# Mutating a helical minibinder against molybdenum cofactor biosynthesis protein B

A leucine on a short helical stretch marks the centre of this site on molybdenum cofactor biosynthesis protein B from Neisseria bacilliformis. All three helices of an 83-residue minibinder gather around it. Every structure and every change in binding described here is computed, not measured.

Target sequence: MHQTPPPFRPLNIRILTASDTRSAAEDKSGDYLAAALQNAGHTLEGRQLCRDEKYQIRAAASDAIADPAVEILLITGGTGMFDRDITPDAVEILFDRPIPGFGEIFRAVSLEEIGLSTIQSRATAGIANRTLVFCLPGSTGACRTAWEKVIAPQLDPRINSCGFTRVFNAWDK

Starting binder sequence: GEEEERIFRELLDEGFAEFEKVLEESRGVSDEEFEERMAEAQRQWYKKARKFLTKAEILGYIEKYADEILRFFDRIGEKRRAQ

Structure prediction before any mutation:
């Protein structure tokens, strides 16, 4: 008998965009992520824009981690392929449990899209408090790759029965 | 092995030259268009590399040459800001 996958569990997802140059009306990466998560059946808890500065990002991330309404935090850092992304520096210190495999898989799946530039990616993920946090590069293409090829399958037990939703099921008890 | 690494070295040098050409040809275009042109050049680089090397070999050599590749893209960024 084949295993029956767990039922889909909608998650409350906040999006934090770190940018010194974008307004909310200009946040294409945030727009993409908002549409994508809702199309997948999750709930957009909210969107926030902050300056691309270490302690500004850290403060906003900490507030989201402390908020029990926020189960997933998606952080997209600056724009530009060649700008240094400080978001991992801001956020990784908050992780109770890093997920180093996320960055590894993201760089591997990104190779065909961005070639040599995949080595520059500092995409990272971790669990902090009861929140699963993903730090993504700022470009819309990178956000699309991360969501479609890595994050969405991990958040949908109908696609990956051994994915991250098992943590939330345990926490619900 | 040595032959695959020699092939990667040649691909890397060719890629660096092409990426610098994209930079020079992008004077006066928006940052968004510059980034798309660069991403397209890198997709073409990868397609060519895959004709000679497996994905695993390419990833391994990218990691081995990471410092050189990072310094190259740092220089591209510096030059772009000067435009």
């Amino acid at each position: 008998m084949h295993q029956t996958p767990p039922p889909f569990r909608p998650l409350n997802i906040r999006i934090l965009t770190a940018s010194d140059t974008r307004s909310a009306a200009e946040d294409k990466s945030g727009d993409y992520l908002a549409a994508a998560l809702q199309n997948a059946g999750h709930t957009l808890e909210g969107r926030q824009l902050c300056r691309d500065e270490k302690y500004q990002i850290r403060a906003a991330a900490s507030d989201a981690i402390a908020d029990p309404a926020v189960e997933i935090l998606l952080i997209t850092g600056g724009t530009g392929m060649f700008d240094r992304d400080i978001t991992p520096d801001a956020v990784e210190i908050l992780f109770d449990r890093p997920i180093p495999g996320f960055g590894e898989i993201f760089r591997a799946v990104s190779l065909e899209e961005i070639g040599l530039s995949t080595i520059q990616s500092r995409a990272t993920a971790g669990i902090a408090n009861r929140t699963l946090v993903f730090c993504l590069p700022g470009s819309t293409g990178a956000c699309r790759t991360a969501w479609e090829k890595v994050i969405a399958p991990q958040l949908d037990p109908r696609i990956n029965s051994c994915g991250f939703t098992r943590v939330f099921n345990a926490w619900d008890k | 092995g040595e032959e695959e690494e020699r092939i990667f070295r040649e691909l890397l040098d060719e890629g660096f030259a092409e990426f610098e050409k994209v930079l020079e040809e992008s004077r006066g275009v928006s940052d968004e268009e510059f980034e798309e042109r660069m991403a397209e050049a890198q997709r073409q680089w990868y397609k060519k590399a895959r004709k000679f090397l497996t994905k695993a070999e390419i990833l391994g050599y990218i990691e081995k040459y990471a410092d050189e590749i990072l310094r190259f893209f740092d220089r591209i960024g510096e030059k772009r800001r000067a435009q």

That leucine, target L116, is surrounded by binder residues L12, F16 and F19 of helix 1, W45 of helix 2, and I62, I69 and F73 of helix 3. Each design is compared with the parent sequence, meaning the best so far. Residues belong to the binder unless identified as the target's.

## R43->L and E63->Q

R43->L with E63->Q is a large predicted loss for binding. In the parent sequence, R43 of helix 2 lies against target E113, and E63 of helix 3 grazes target I119. The mutant cannot be placed reliably on the target. Removing a positive charge beside a glutamate is a plausible cause, though either mutation could contribute.

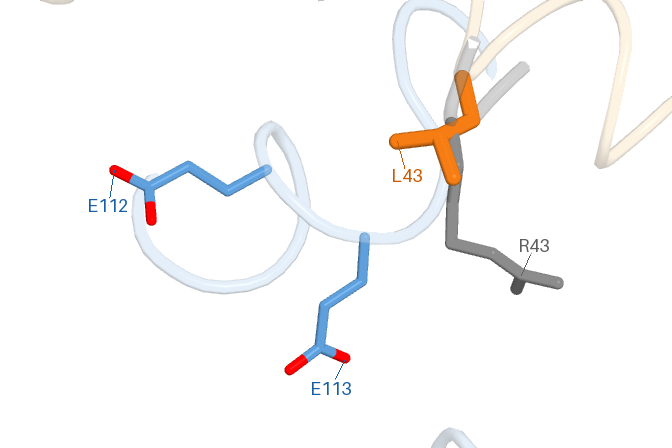
R43->L near target E112 and E113, with the old side chain gray, the new one orange and target residues blue. In every panel, a dashed line is a polar contact in that particular model; the discussion ignores those that don't recur across predictions.

## M38->F and F73->W

Within the binder, M38->F and F73->W leave predicted affinity essentially unaltered. F38 on helix 2 covers target M81 and F82, as methionine does. W73 keeps the contacts with target F82, L116 and Q120, reaches target S117 and hydrogen-bonds to target Q120. The larger rings seem to fit without adding benefit, and neither is kept.

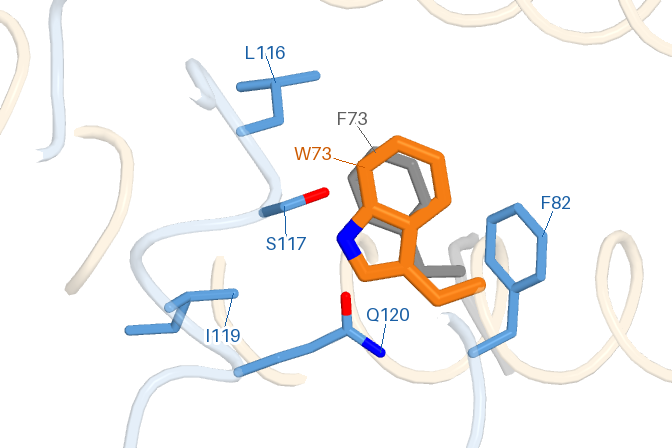
F73->W among target F82, L116, S117, I119 and Q120.

## K55->R and F73->L

With K55->R and F73->L, modelled binding comes out about equal to that of the parent sequence, which stays in place. R55 on helix 3 preserves a hydrogen bond to the backbone of target A108 but gives up lysine's packing. L73 retains only target Q120, suggesting that an aromatic ring is not essential here.

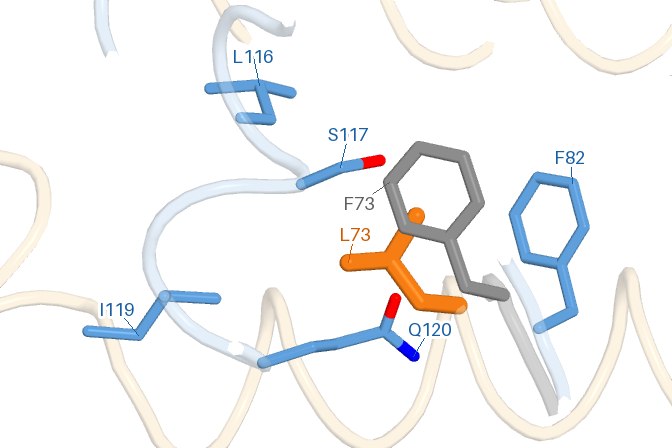
F73->L with target F82, L116 and Q120.

## E63->V and F73->Y

There is reason to expect that E63->V and F73->Y together make binding weaker. V63 loses the light touch on target I119, while Y73 keeps phenylalanine's partners. On helix 2, Q42 loses its hydrogen bonds to the backbone of target L116 and S117, which may account for the decline.

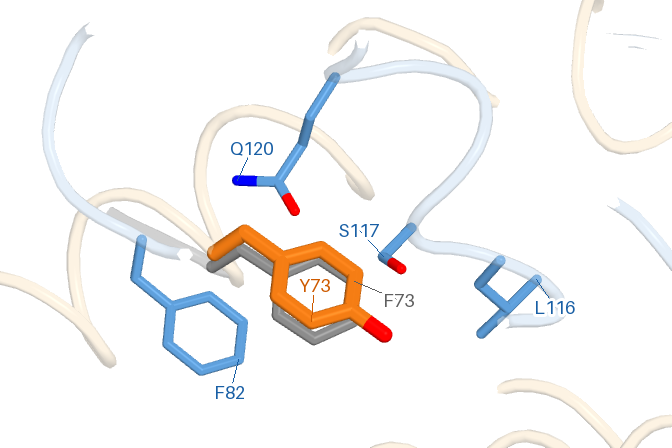
F73->Y beside target F82, L116, S117 and Q120.

## Q42->H and L70->I

Q42->H with L70->I is a computed loss for binding. Histidine touches more of the target and bonds to the backbone of target I114 and L116, but lacks glutamine's bonds to target S117. On helix 3, I70 only skims target I119 and Q120, and F16 also slips off target L116. Looser packing may outweigh histidine's broader contact.

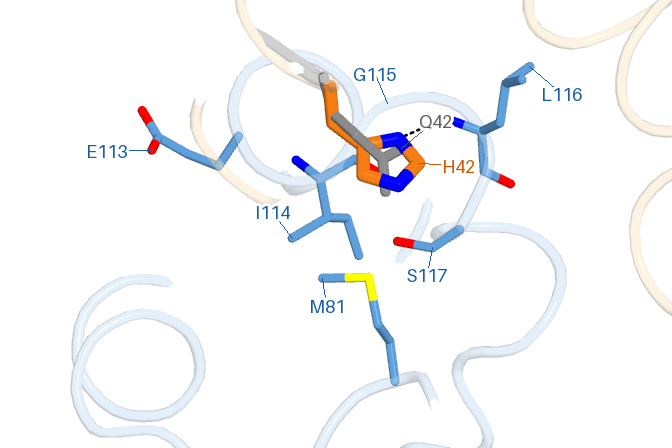
Q42->H with target M81 and the stretch from target E113 to S117.

## F16->H and K55->Q

The F16->H and K55->Q mutations do not appreciably alter the binder's predicted affinity. H16 has only faint contact with target L116, and Q55 still rests on target L111 without lysine's bond to target A108. Both positions appear tolerant, but the parent sequence is retained.

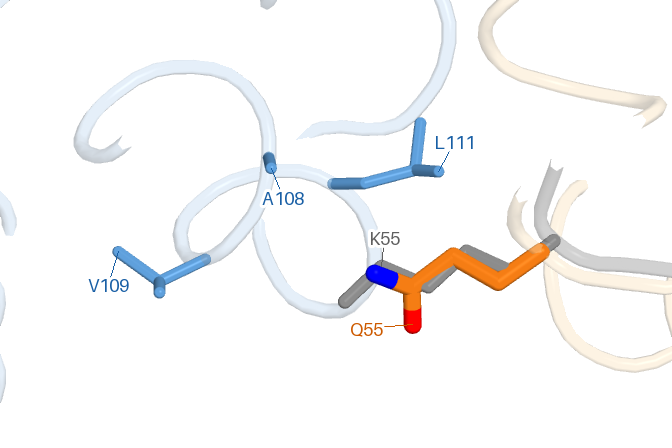
K55->Q beside target A108, V109 and L111.

## R43->F and F73->T

With R43->F and F73->T, computed binding comes out far weaker than for the parent sequence. F43 leaves target E113 and merely brushes target E112, an acidic neighbourhood with little to offer a phenyl ring. The small T73 keeps target F82 but falls short of target L116 and Q120. Both changes may be costly.

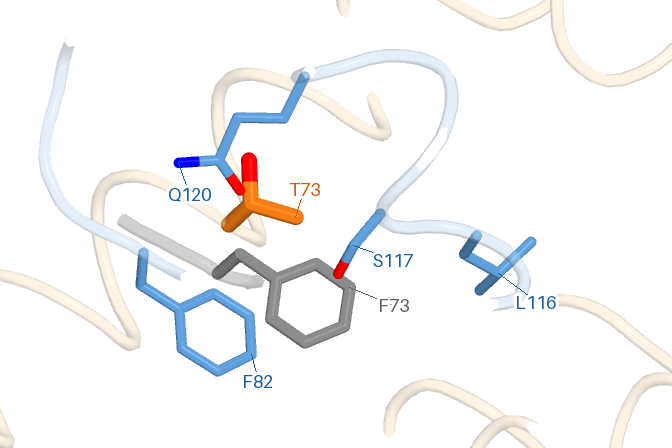
F73->T with target F82, L116, S117 and Q120.

## W45->I and I76->E

W45->I and I76->E can be expected to make binding much weaker. In the parent sequence, W45 flanks target L116 and I76 of helix 3 rests on target F82. No dependable model of the mutant complex emerges. Shrinking one hydrophobic side chain and charging the other probably spoils this packing.

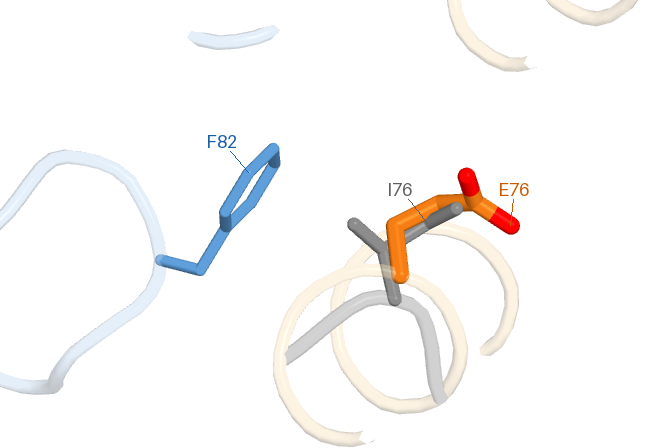
I76->E beside target F82.

## F16->L and E35->Q

F16->L with E35->Q is predicted to be binding-neutral and is not carried forward. L16 scarcely reaches target L116, and position 35 on helix 2 trades contact with target G80 for a glancing touch on target M81. As with histidine, close packing from position 16 seems dispensable.

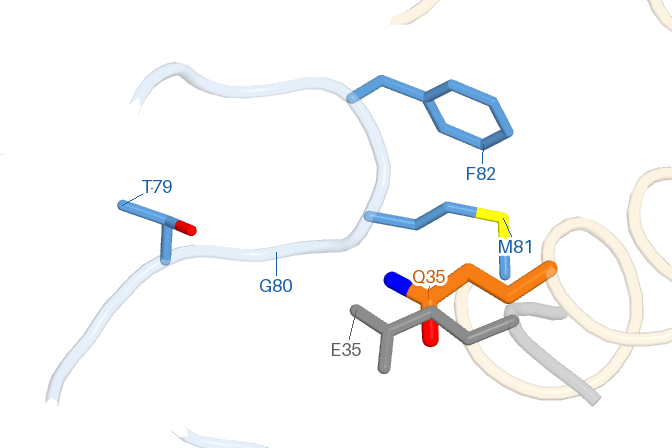
E35->Q beside target T79, G80, M81 and F82.

## F73->S and G77->D

Within the binder, F73->S and G77->D decrease predicted affinity. S73 hydrogen-bonds to target Q120 but forfeits the ring's packing on target F82 and L116. Farther along helix 3, D77 only grazes target R84, while M38 on helix 2 loses target M81 and F82. A polar bond seems a poor substitute for this hydrophobic coverage.

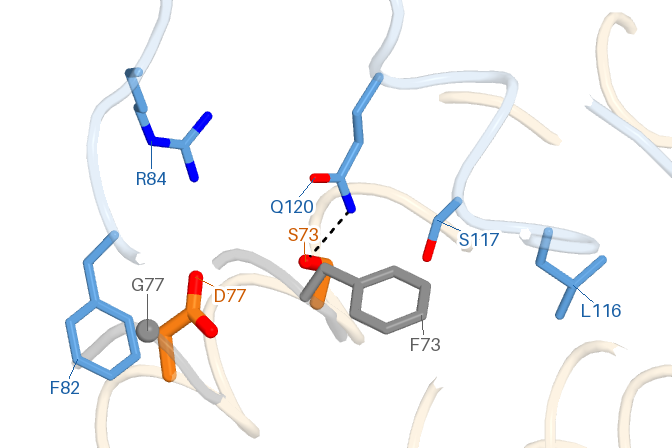
F73->S and G77->D with target F82, R84, L116 and Q120.

## F8->T and F73->S

With F8->T and F73->S, modelled binding is weaker than for the parent sequence. Position 8 on helix 1 loses a marginal contact with target L116, and S73 again swaps packing for a bond to target Q120. Serine has now fared poorly with different partners, which points toward position 73.

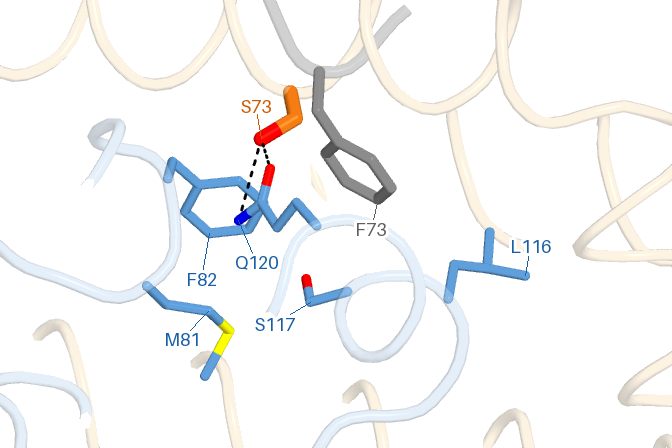
F73->S with target M81, F82, L116 and Q120.

## E35->Q and A66->M

There is reason to expect that E35->Q with A66->M makes binding far weaker. The mutant's placement is too uncertain to read contacts from. Because Q35 is tolerated alongside L16, suspicion falls on M66. The original alanine on helix 3 sits directly against target I119, where methionine may not fit.

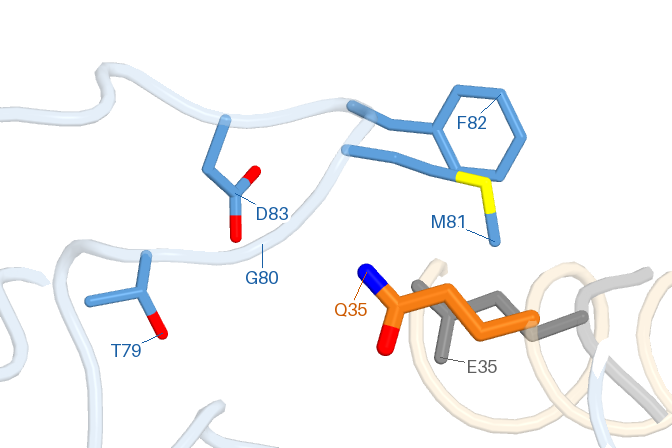
E35->Q near target T79 through D83.

## A39->E and L59->M

A39->E with L59->M is a predicted loss for binding. E39 on helix 2 gains contact with target I114, and M59 on helix 3 keeps target L111 while exchanging target A108 for target T118. These contacts do not explain the loss. Charge repulsion is possible, since A39 lies near target E113.

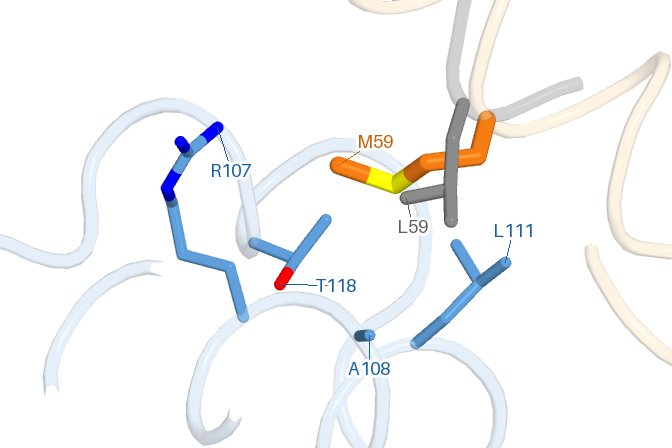
L59->M among target R107, A108, L111 and T118.

## R43->E and W45->Y

The R43->E and W45->Y mutations sharply decrease the binder's computed affinity, leaving no trustworthy bound arrangement. E43 would put a negative charge by target E113, and Y45 would offer target L116 a smaller ring. Every replacement of R43 has accompanied a large loss, although none is tested alone.

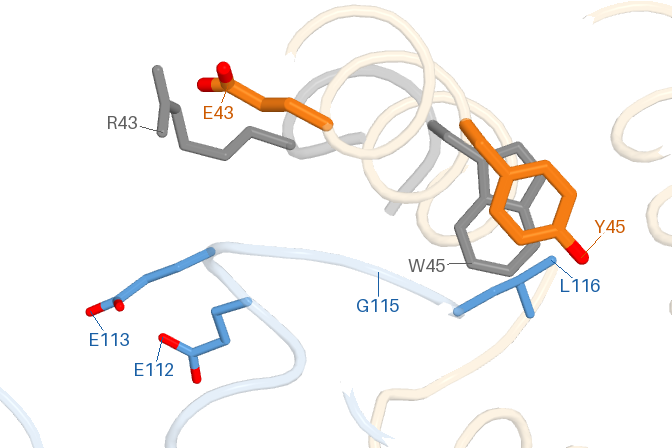
R43->E and W45->Y with target E112, E113, G115 and L116.

## E4->K and E63->Y

With E4->K and E63->Y, predicted binding comes out stronger, and this design becomes the parent sequence. Y63 packs against target I119, which glutamate only grazes, and hydrogen-bonds to target R107. Tyrosine suits this pair by combining a nonpolar ring with a polar tip. It is the likelier contributor, since position 4 on helix 1 makes no lasting target contact before or after.

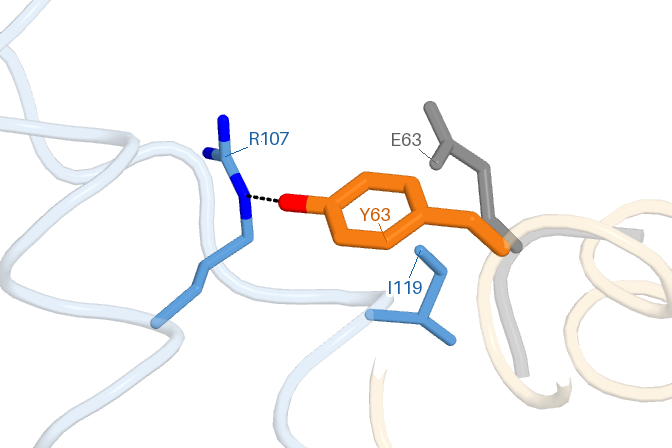
E63->Y with target R107 and I119.

## F8->L and R81->F

F8->L and R81->F are expected to make binding weaker than for the new parent sequence. There, R81 at the end of helix 3 forms a salt bridge with target D83, and F8 brushes target L116. Neither replacement holds a target contact, and the missing charge pair is the more obvious explanation.

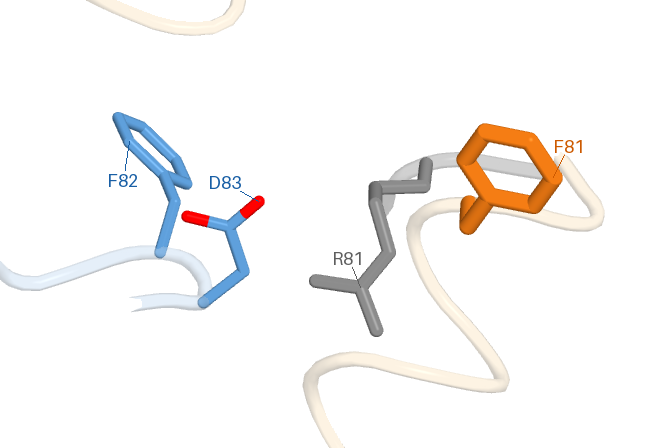
R81->F near target F82 and D83.

## A39->K and L70->R

A39->K with L70->R is a computed gain for binding, and both enter the parent sequence. K39 reaches target M81, while arginine's long side chain preserves leucine's packing on target I119 and Q120. E35 gains a hydrogen bond to the backbone of target M81, and F73 meets target S117. Added positive charge may also suit the site's acidic residues, though no new salt bridge appears.

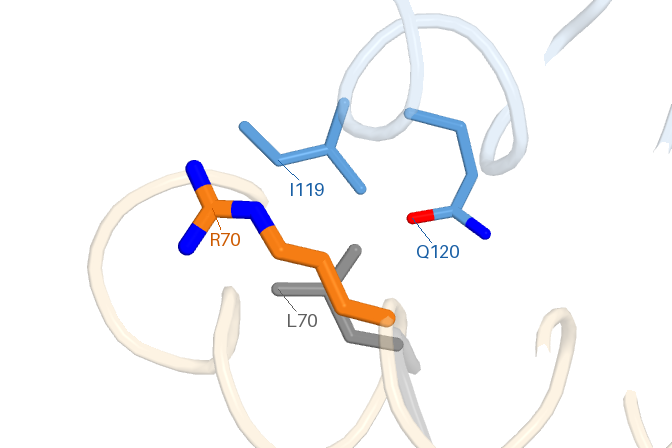
L70->R beside target I119 and Q120.

## V29->K and I69->A

Within the binder, V29->K and I69->A increase predicted affinity, and both are kept. Position 29, in a loop, has no stable target contact in either form. A69 keeps target L116 but releases target I119. Q42 shifts its packing from target G115 to target S117 while losing its bond to that serine's side chain, W45 picks up target G115, and K39 leaves target M81. Alanine may let the helices settle differently, but the contacts give no clear reason for the gain.

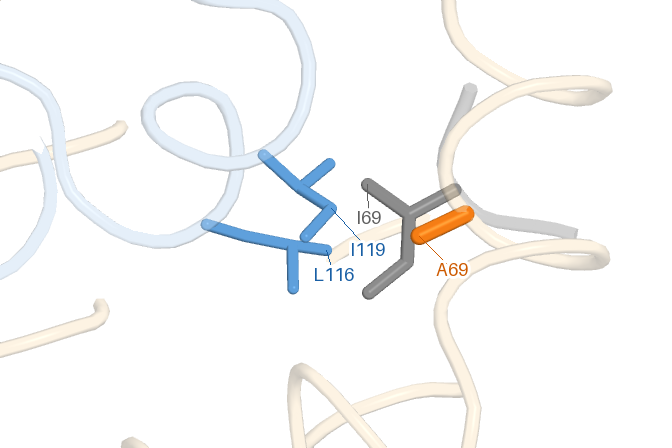
I69->A beside target L116 and I119.

## The resulting binder

The best design carries E4->K, V29->K, A39->K, E63->Y, I69->A and L70->R. Its interface is confidently modelled, and its predicted binding is far better than the starting binder's.

Final binder sequence: GEEKERIFRELLDEGFAEFEKVLEESRGKSDEEFEERMKEAQRQWYKKARKFLTKAEILGYIYKYADEARRFFDRIGEKRRAQ

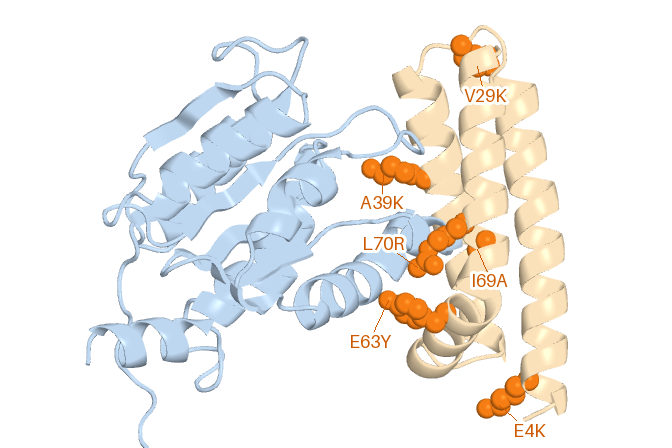
The final complex, with the target pale blue, the binder pale orange and the mutated side chains as orange spheres.

## What this target wants from a binder

The predictions favor a hydrophobic enclosure for target L116, including L12, F19, W45, I62 and F73, with F34, M38 and I76 covering target F82. Position 73 appears to need nonpolar bulk: phenylalanine, tryptophan and leucine serve, whereas designs with serine, threonine or tyrosine fall behind. The best model has small alanines at 66 and 69, and glutamine at 42 bonding to the target backbone. Positions 16 and 55 are more forgiving.

Around that core, the predictions favor arginines at 43 and 81 to pair with target E113 and D83, tyrosine at 63 to span target R107 and I119, and long basic side chains at 39 and 70. Since the mutations come in pairs, each preference remains an inference. With that caution, the models argue against replacing R43, enlarging A66, or placing acidic side chains near target E113 or F82.